The target is a response regulatory domain-containing protein from Chloroflexota.

Target sequence: MTQNSENPLALIIEDDPDAATIFSQALQAAEFEVETATTGTQALERLKYTAPAVVILDMHLPYVAGADILDYINTEPRLMKTQVIIITGDHELANDPALQQQGRVIQILVKPVIYSRLHDLAQLLKLSIKGGTP

Starting nanobody, numbered sequentially along the chain: QVQLVESGGGSAQPGGSLRLSCAVSGSNFIIFLMGWFRQAPGKQRELVARIFVRNGFTNYADSVKGRFTISRDNGWNTVYLQSNSLKPEDSAVYYCNVYVDNLITGEFTEYWGQGTQVTVSS

The two are predicted to dock like this:
Amino acid sequence: MTQNSENPLALIIEDDPDAATIFSQALQAAEFEVETATTGTQALERLKYTAPAVVILDMHLPYVAGADILDYINTEPRLMKTQVIIITGDHELANDPALQQQGRVIQILVKPVIYSRLHDLAQLLKLSIKGGTP
Amino acid sequence: QVQLVESGGGSAQPGGSLRLSCAVSGSNFIIFLMGWFRQAPGKQRELVARIFVRNGFTNYADSVKGRFTISRDNGWNTVYLQSNSLKPEDSAVYYCNVYVDNLITGEFTEYWGQGTQVTVSS
């Protein structure tokens, strides 16, 4: 494996393997290094040992709720620069004031999410990854 | 559907201040990224400052750090550039730039303002 410390890390948290593949390909095309977690438990374990620049979070997870993952990211000082993109099929959740107030969440995308939309967002996100902290 | 109205340009003395504003109006979109670029005669357009609207993350060109501050209003429809300690090399046409998440097409769409002149005496 070629070590490229300049490519930012993306963690994709998605239990649907077809969706995870599409999201992974979109982020890789935007020159992110990609890891995938298929359960909330796996995602929390990876977040203990990595500091992704961006987390792609599907809120529909079987064991650990997406809100618990958001809470961990928000409260862990090591992850202060981690930004979150939420993907959900629930329009009511997308408009939930509590979710809208999460400071790490940079965008909420309502399913279906196609490759080009996530790729475009990833390209735009890279503009800020090397920048300052709010 | 999206309209940008820039204001706040004009003339200043070295060391002076100007505040640029860009108001975004329209429907069926959510603003994702807002910012300012500038272009001096004979030069390429360059980033001055940008802000990710939802989380407030900012980027600044090295040439303006510490002197310029980008901000947004509470409604996230207007972006400001507070430009302090102005220098003659800050003279340029300043352009508002926004990316919106178009709720009809599901695509990010880029919009540019018409530009506002900033002139700092040499």
């Amino acid at each position: 494996m070629t070590q490229n410390s300049e490519n930012p890390l993306a963690l994709i948290i998605e239990d649907d393997p077809d969706a995870a593949t599409i999201f992974s390909q979109a982020l890789q095309a935007a020159e992110f290094e990609v890891e995938t977690a298929t359960t909330g438990t796996q995602a929390l374990e990876r977040l203990k040992y990595t500091a992704p620049a961006v987390v792609i979070l599907d809120m529909h997870l079987p064991y650990v709720a997406g809100a618990d993952i958001l809470d961990y990211i928000n409260t862990e000082p090591r992850l202060m620069k981690t930004q979150v993109i939420i993907i959900t099929g629930d329009h009511e959740l997308a408009n939930d004031p509590a979710l809208q107030q999460q400071g790490r969440v940079i965008q909420i995308l309502v399913k279906p999410v196609i490759y080009s939309r996530l790729h475009d967002l990833a390209q735009l996100l890279k503009l800020s990854i090397k920048g300052g902290t709010p | 559907q999206v309209q940008l109205v820039e204001s706040g340009g004009g003339s200043a003395q070295p060391g002076g201040s100007l505040r640029l504003s860009c108001a975004v109006s329209g429907s069926n979109f959510i603003i994702f990224l807002m910012g300012w670029f500038r272009q001096a005669p004979g030069k390429q357009r360059e980033l001055v400052a940008r802000i990710f609207v939802r989380n407030g993350f900012t980027n600044y060109a090295d040439s303006v750090k510490g002197r310029f501050t980008i901000s947004r209003d509470n409604g996230w429809n207007t972006v400001y550039l507070q430009s302090n300690s102005l220098k003659p090399e800050d003279s340029a046409v300043y352009y508002c730039n926004v990316y919106v998440d178009n709720l009809i097409t599901g695509e990010f769409t880029e919009y540019w303002g018409q530009g506002t002149q900033v002139t700092v005496s040499s």

All structures and changes in binding described here are computed predictions, and none has been measured in the laboratory.

## Leucine at position 55

The swap N55L, in the binder's CDR2, ranks worse than the starting design. N55 hydrogen-bonds to the target's Q83 and rests against its I106, whereas the leucine candidate has no reliable placement. Leucine is similar in size but has no polar group, so losing that bond is a plausible cause.

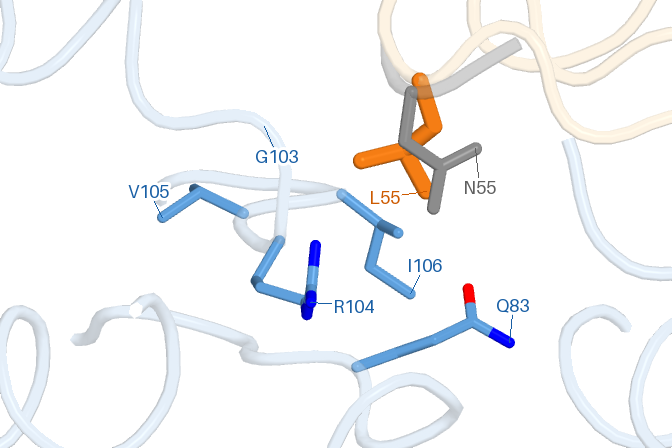
N55L laid onto the earlier pose near target Q83 and I106, with the old side chain gray, the new one orange and target residues blue. Only one of the repeated predictions is pictured each time, with dashes for its possible hydrogen bonds; the discussion ignores those that don't recur across predictions.

## Aspartate at position 55

N55D is computed to be unfavorable, and the binding mode again becomes uncertain. Aspartate keeps the shape of asparagine but adds a charge and cannot donate a side-chain hydrogen bond. Together with the leucine result, this suggests that the site beside target Q83 prefers a neutral amide.

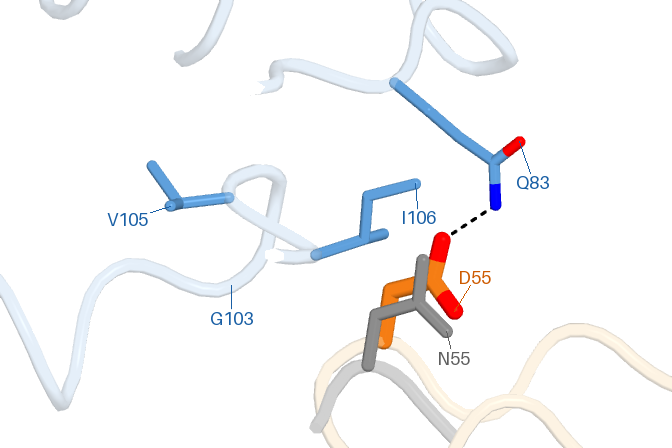
N55D near target Q83, G103, V105 and I106.

## Positions 55 and 106

A candidate combining N55H and G106N ranks worse, with no dependable pose. Histidine puts a bulkier ring where the amide met target Q83, while the CDR3 glycine, which only grazes target R117, acquires a side chain. Either could disturb the fit.

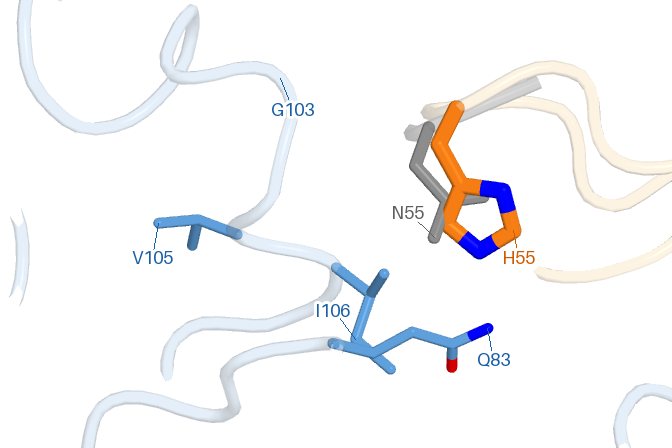
N55H near target Q83, G103, V105 and I106.

## Positions 99 and 108

Y99E with F108Q also ranks below the starting design. Both original CDR3 rings lie on a target helix, Y99 against L124 and F108 against D120, L121 and L124. The candidate cannot be placed with confidence, probably because charged and polar side chains make poor cover for these leucines.

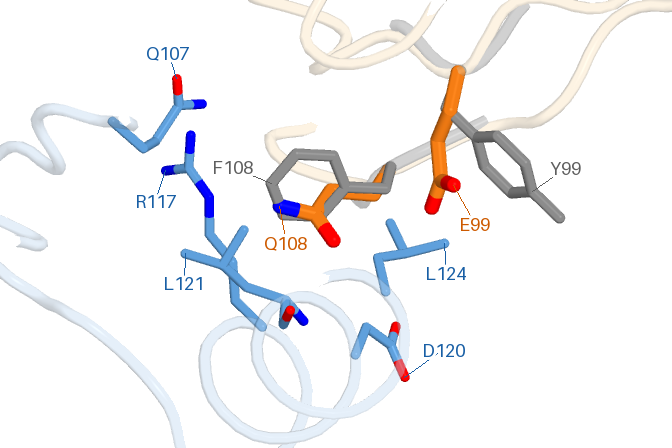
F108Q and Y99E laid onto the earlier pose near target D120, L121 and L124.

## Phenylalanine at position 99

Y99F leaves the ranking essentially unchanged and is not kept. Phenylalanine meets target L124 just as tyrosine does, which suggests that the ring provides the contact and the hydroxyl is dispensable.

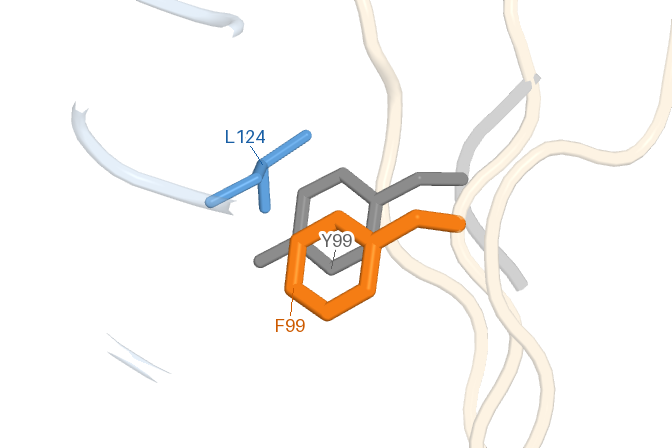
Y99F beside target L124.

## Positions 32 and 50

The pair F32Y and R50K is computed to be unfavorable. In the starting design, F32 of CDR1 sits on target L121 and L124, and R50 of CDR2 lies against target L127. No trustworthy pose remains to show whether the fault is a hydroxyl among leucines or the shorter reach of lysine.

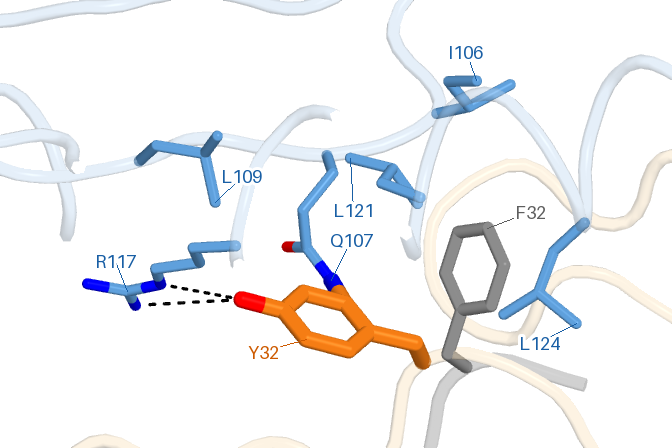
F32Y near target I106, L121 and L124.

## Positions 99 and 104

With Y99F and I104V together, the candidate ranks about level, so the starting sequence remains the working design. The ring at 99 still touches target L124. Neither isoleucine nor valine at CDR3 position 104 makes a lasting contact, consistent with the lack of effect.

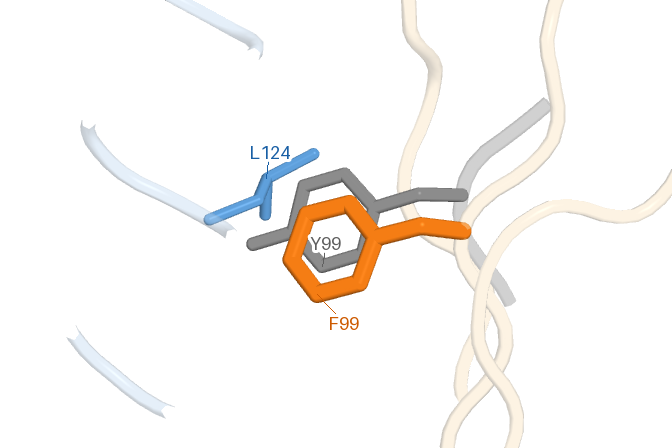
Y99F against target L124.

## Positions 31 and 54

I31V with R54K ranks better and becomes the working design. In CDR2, R54 hydrogen-bonds to target Q100 and leans on I106. Lysine bonds to the backbone of Q100 and lies along both V105 and I106, so its slimmer chain may suit this partly nonpolar loop. CDR1 position 31 has no stable contact before or after, but a contribution from it cannot be excluded.

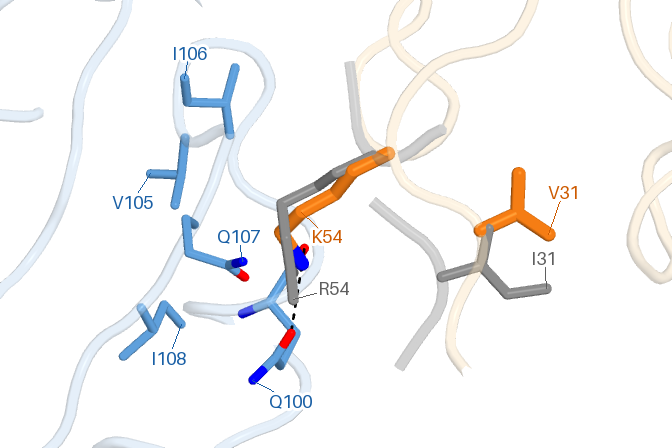
R54K and I31V, with target Q100, V105 and I106.

## Positions 32 and 54

F32L and K54Y together rank far worse than the working design, and the pose becomes unreliable. Leucine offers less surface than the ring that spans target I106, L121 and L124. Tyrosine replaces the flexible amine that reaches the backbone of target Q100 with a rigid ring. Both changes could be costly.

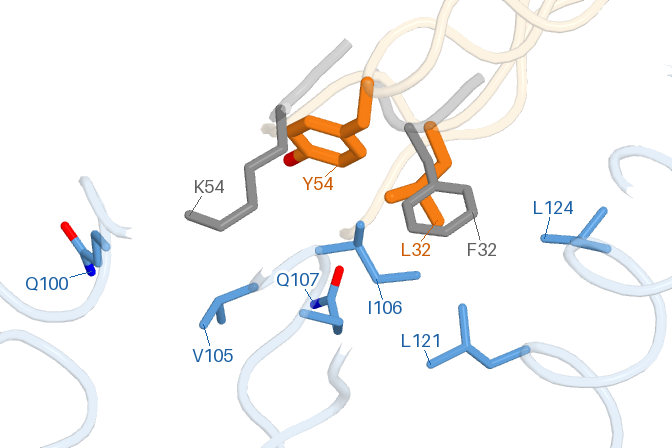
K54Y and F32L near target Q100, I106, L121 and L124.

## Positions 50 and 101

Combining R50S with D101S is computed to be strongly unfavorable, leaving no credible placement. R50 lies on target L127, and D101 of CDR3 forms a salt bridge with target R117. Serine is short and uncharged, so it probably replaces neither the reach of arginine nor the charge of aspartate.

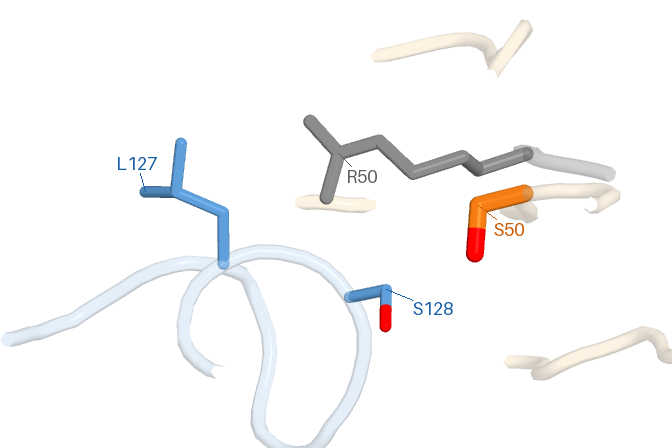
R50S near target L127 and S128.

## Positions 33 and 57

The candidate carrying L33V and F57I ranks much worse and has no well-defined pose. L33 of CDR1 just brushes target L124, while F57 of CDR2 lies against target K81 and Q83. Trading a flat ring for a branched chain may spoil that fit, although the shorter valine could also matter.

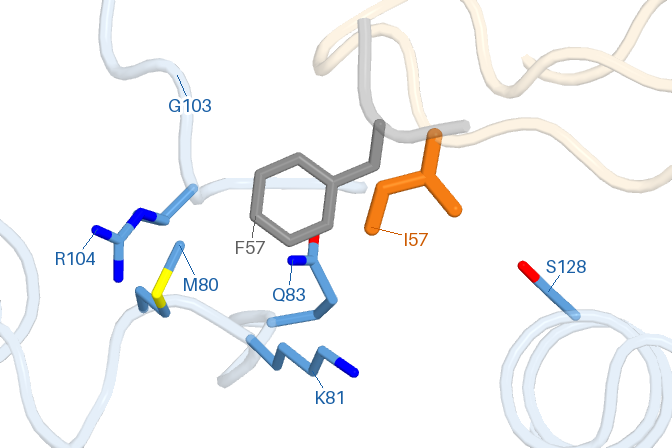
F57I near target K81 and Q83.

## Alanine at position 58

T58A is computed to be favorable and joins the working design. Neither residue at this CDR2 position holds a contact with the target, so the effect appears indirect. The binder's R50 gains contact with target S128 and a hydrogen bond to the backbone of G132, and its N55 gains a bond to the backbone of target G103. Binder N59 loses its packing on target S128. The smaller side chain may let the loop settle differently.

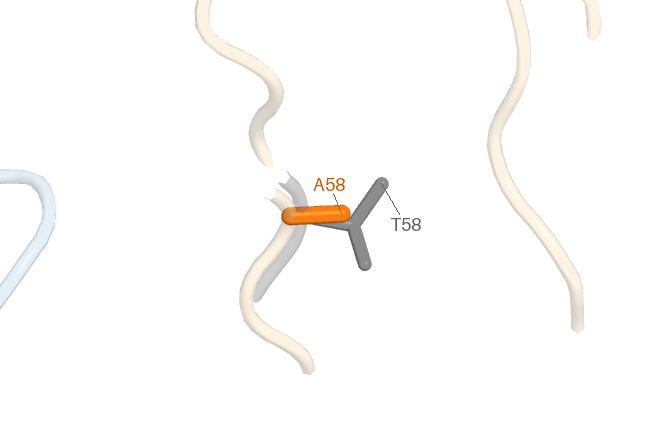
T58A, with no target residue close enough to be drawn.

## Positions 50 and 57

R50H with F57W ranks about the same as the working design and is not adopted. Histidine loses arginine's hydrogen bonds to the backbone of target L127 and G132, and only skims L127 and S128. Tryptophan keeps target Q83 and exchanges K81 for L125 and I129.

Elsewhere, binder F32, F37 and N55 gain packing on target Q107, L127 and I106, respectively. Binder F52 leaves target I106, and binder N59 loses a bond to the backbone of target S128. Gains and losses may roughly cancel.

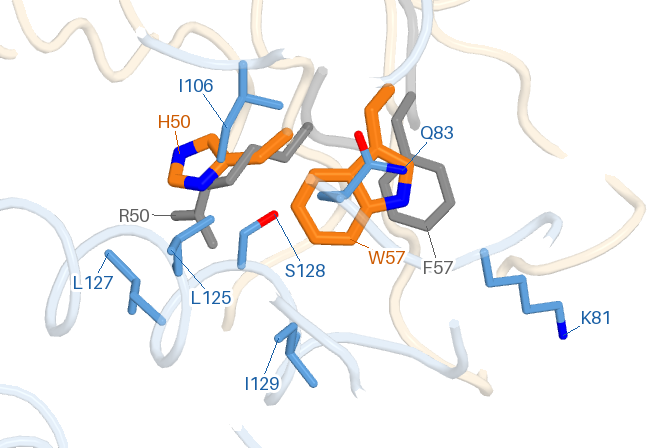
F57W and R50H, with target Q83, L125, L127, S128 and I129.

## Positions 55 and 106 revisited

N55L with G106S ranks far worse, and the binder's placement is uncertain. N55 now hydrogen-bonds to both target Q83 and the backbone of G103, which a leucine side chain cannot do. This agrees with the result for N55L alone. Serine may add to the cost by restricting binder G106, whose backbone bonds to target R117.

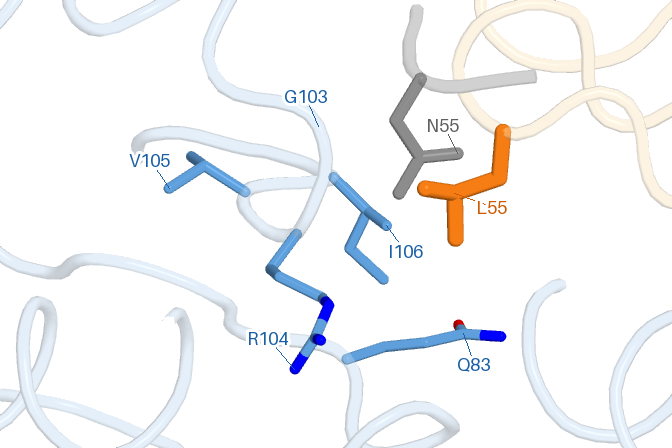
N55L near target Q83, G103 and R104.

## Positions 30 and 34

The CDR1 swaps I30T and M34S rank better, and both enter the working design. Each makes a hydrophobic side chain smaller and polar, at a position with no persistent target contact before or after. Framework residue F37 newly meets target P134, but the contacts do not otherwise explain the gain.

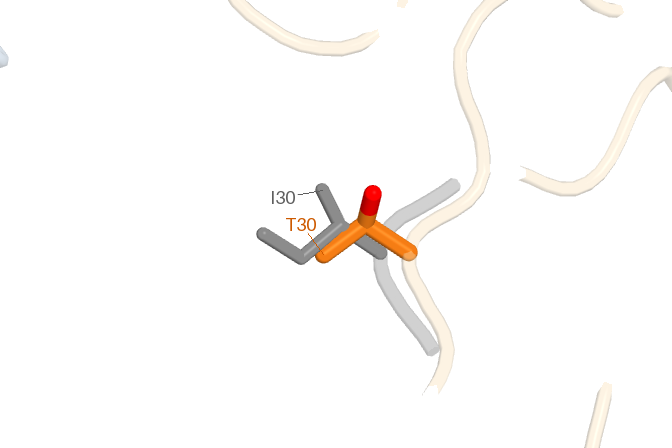
I30T, with no target residue near enough to be drawn.

## Positions 52 and 57

F52Y with F57I is computed to be strongly unfavorable, so the working design stands. At CDR2 position 52, tyrosine keeps target L125 and S128 and adds a hydrogen bond to the backbone of L125, but gives up Q83 and I106. Isoleucine at 57 retains target Q83 and loses K81.

Binder L33 also leaves target L124, and binder N55 loses its bonds to the backbone of target G103 and R104. The new hydrogen bond apparently cannot offset this wider loosening, though neither swap is tested alone.

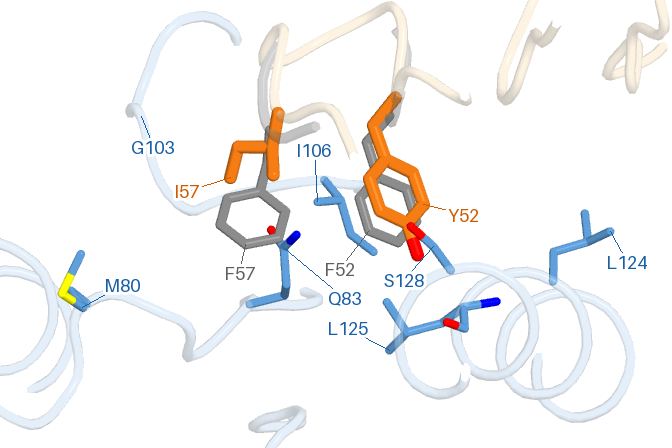
F52Y and F57I, with target Q83, I106, L125 and S128.

## The final design

The best design carries I30T, I31V, M34S, R54K and T58A. It ranks far better than the start, and its interface is predicted with confidence.

Final sequence: QVQLVESGGGSAQPGGSLRLSCAVSGSNFTVFLSGWFRQAPGKQRELVARIFVKNGFANYADSVKGRFTISRDNGWNTVYLQSNSLKPEDSAVYYCNVYVDNLITGEFTEYWGQGTQVTVSS

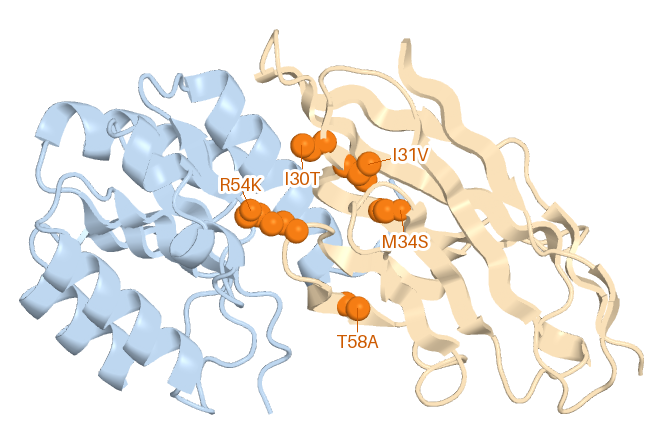
The final complex, with the target pale blue, the binder pale orange and side chains that differ from the start as orange spheres.

The predictions favor aromatic cover for the target's helical leucines, with binder F32 and F108 on L121 and L124, F52 on L125, and tyrosine or phenylalanine at 99 on L124. Beside target Q83 they favor a ring at 57 and, most clearly, asparagine at 55, where leucine and aspartate are each unfavorable alone.

The polar contacts of the favored design come from binder K54 at target Q100, D101 and the G106 backbone at target R117, and R50 and N59 around target L127, S128 and G132. Histidine at 50 is tolerated alongside tryptophan at 57. Smaller residues at some positions without direct contact, notably alanine at 58, also rank better.

Beyond replacing N55, the predictions argue against polar substitutes for the CDR3 rings, isoleucine at 57, changes to F32 or G106, and loss of the charges at 50 and 101 together. These cautions rest on paired swaps, so the share of each position remains uncertain.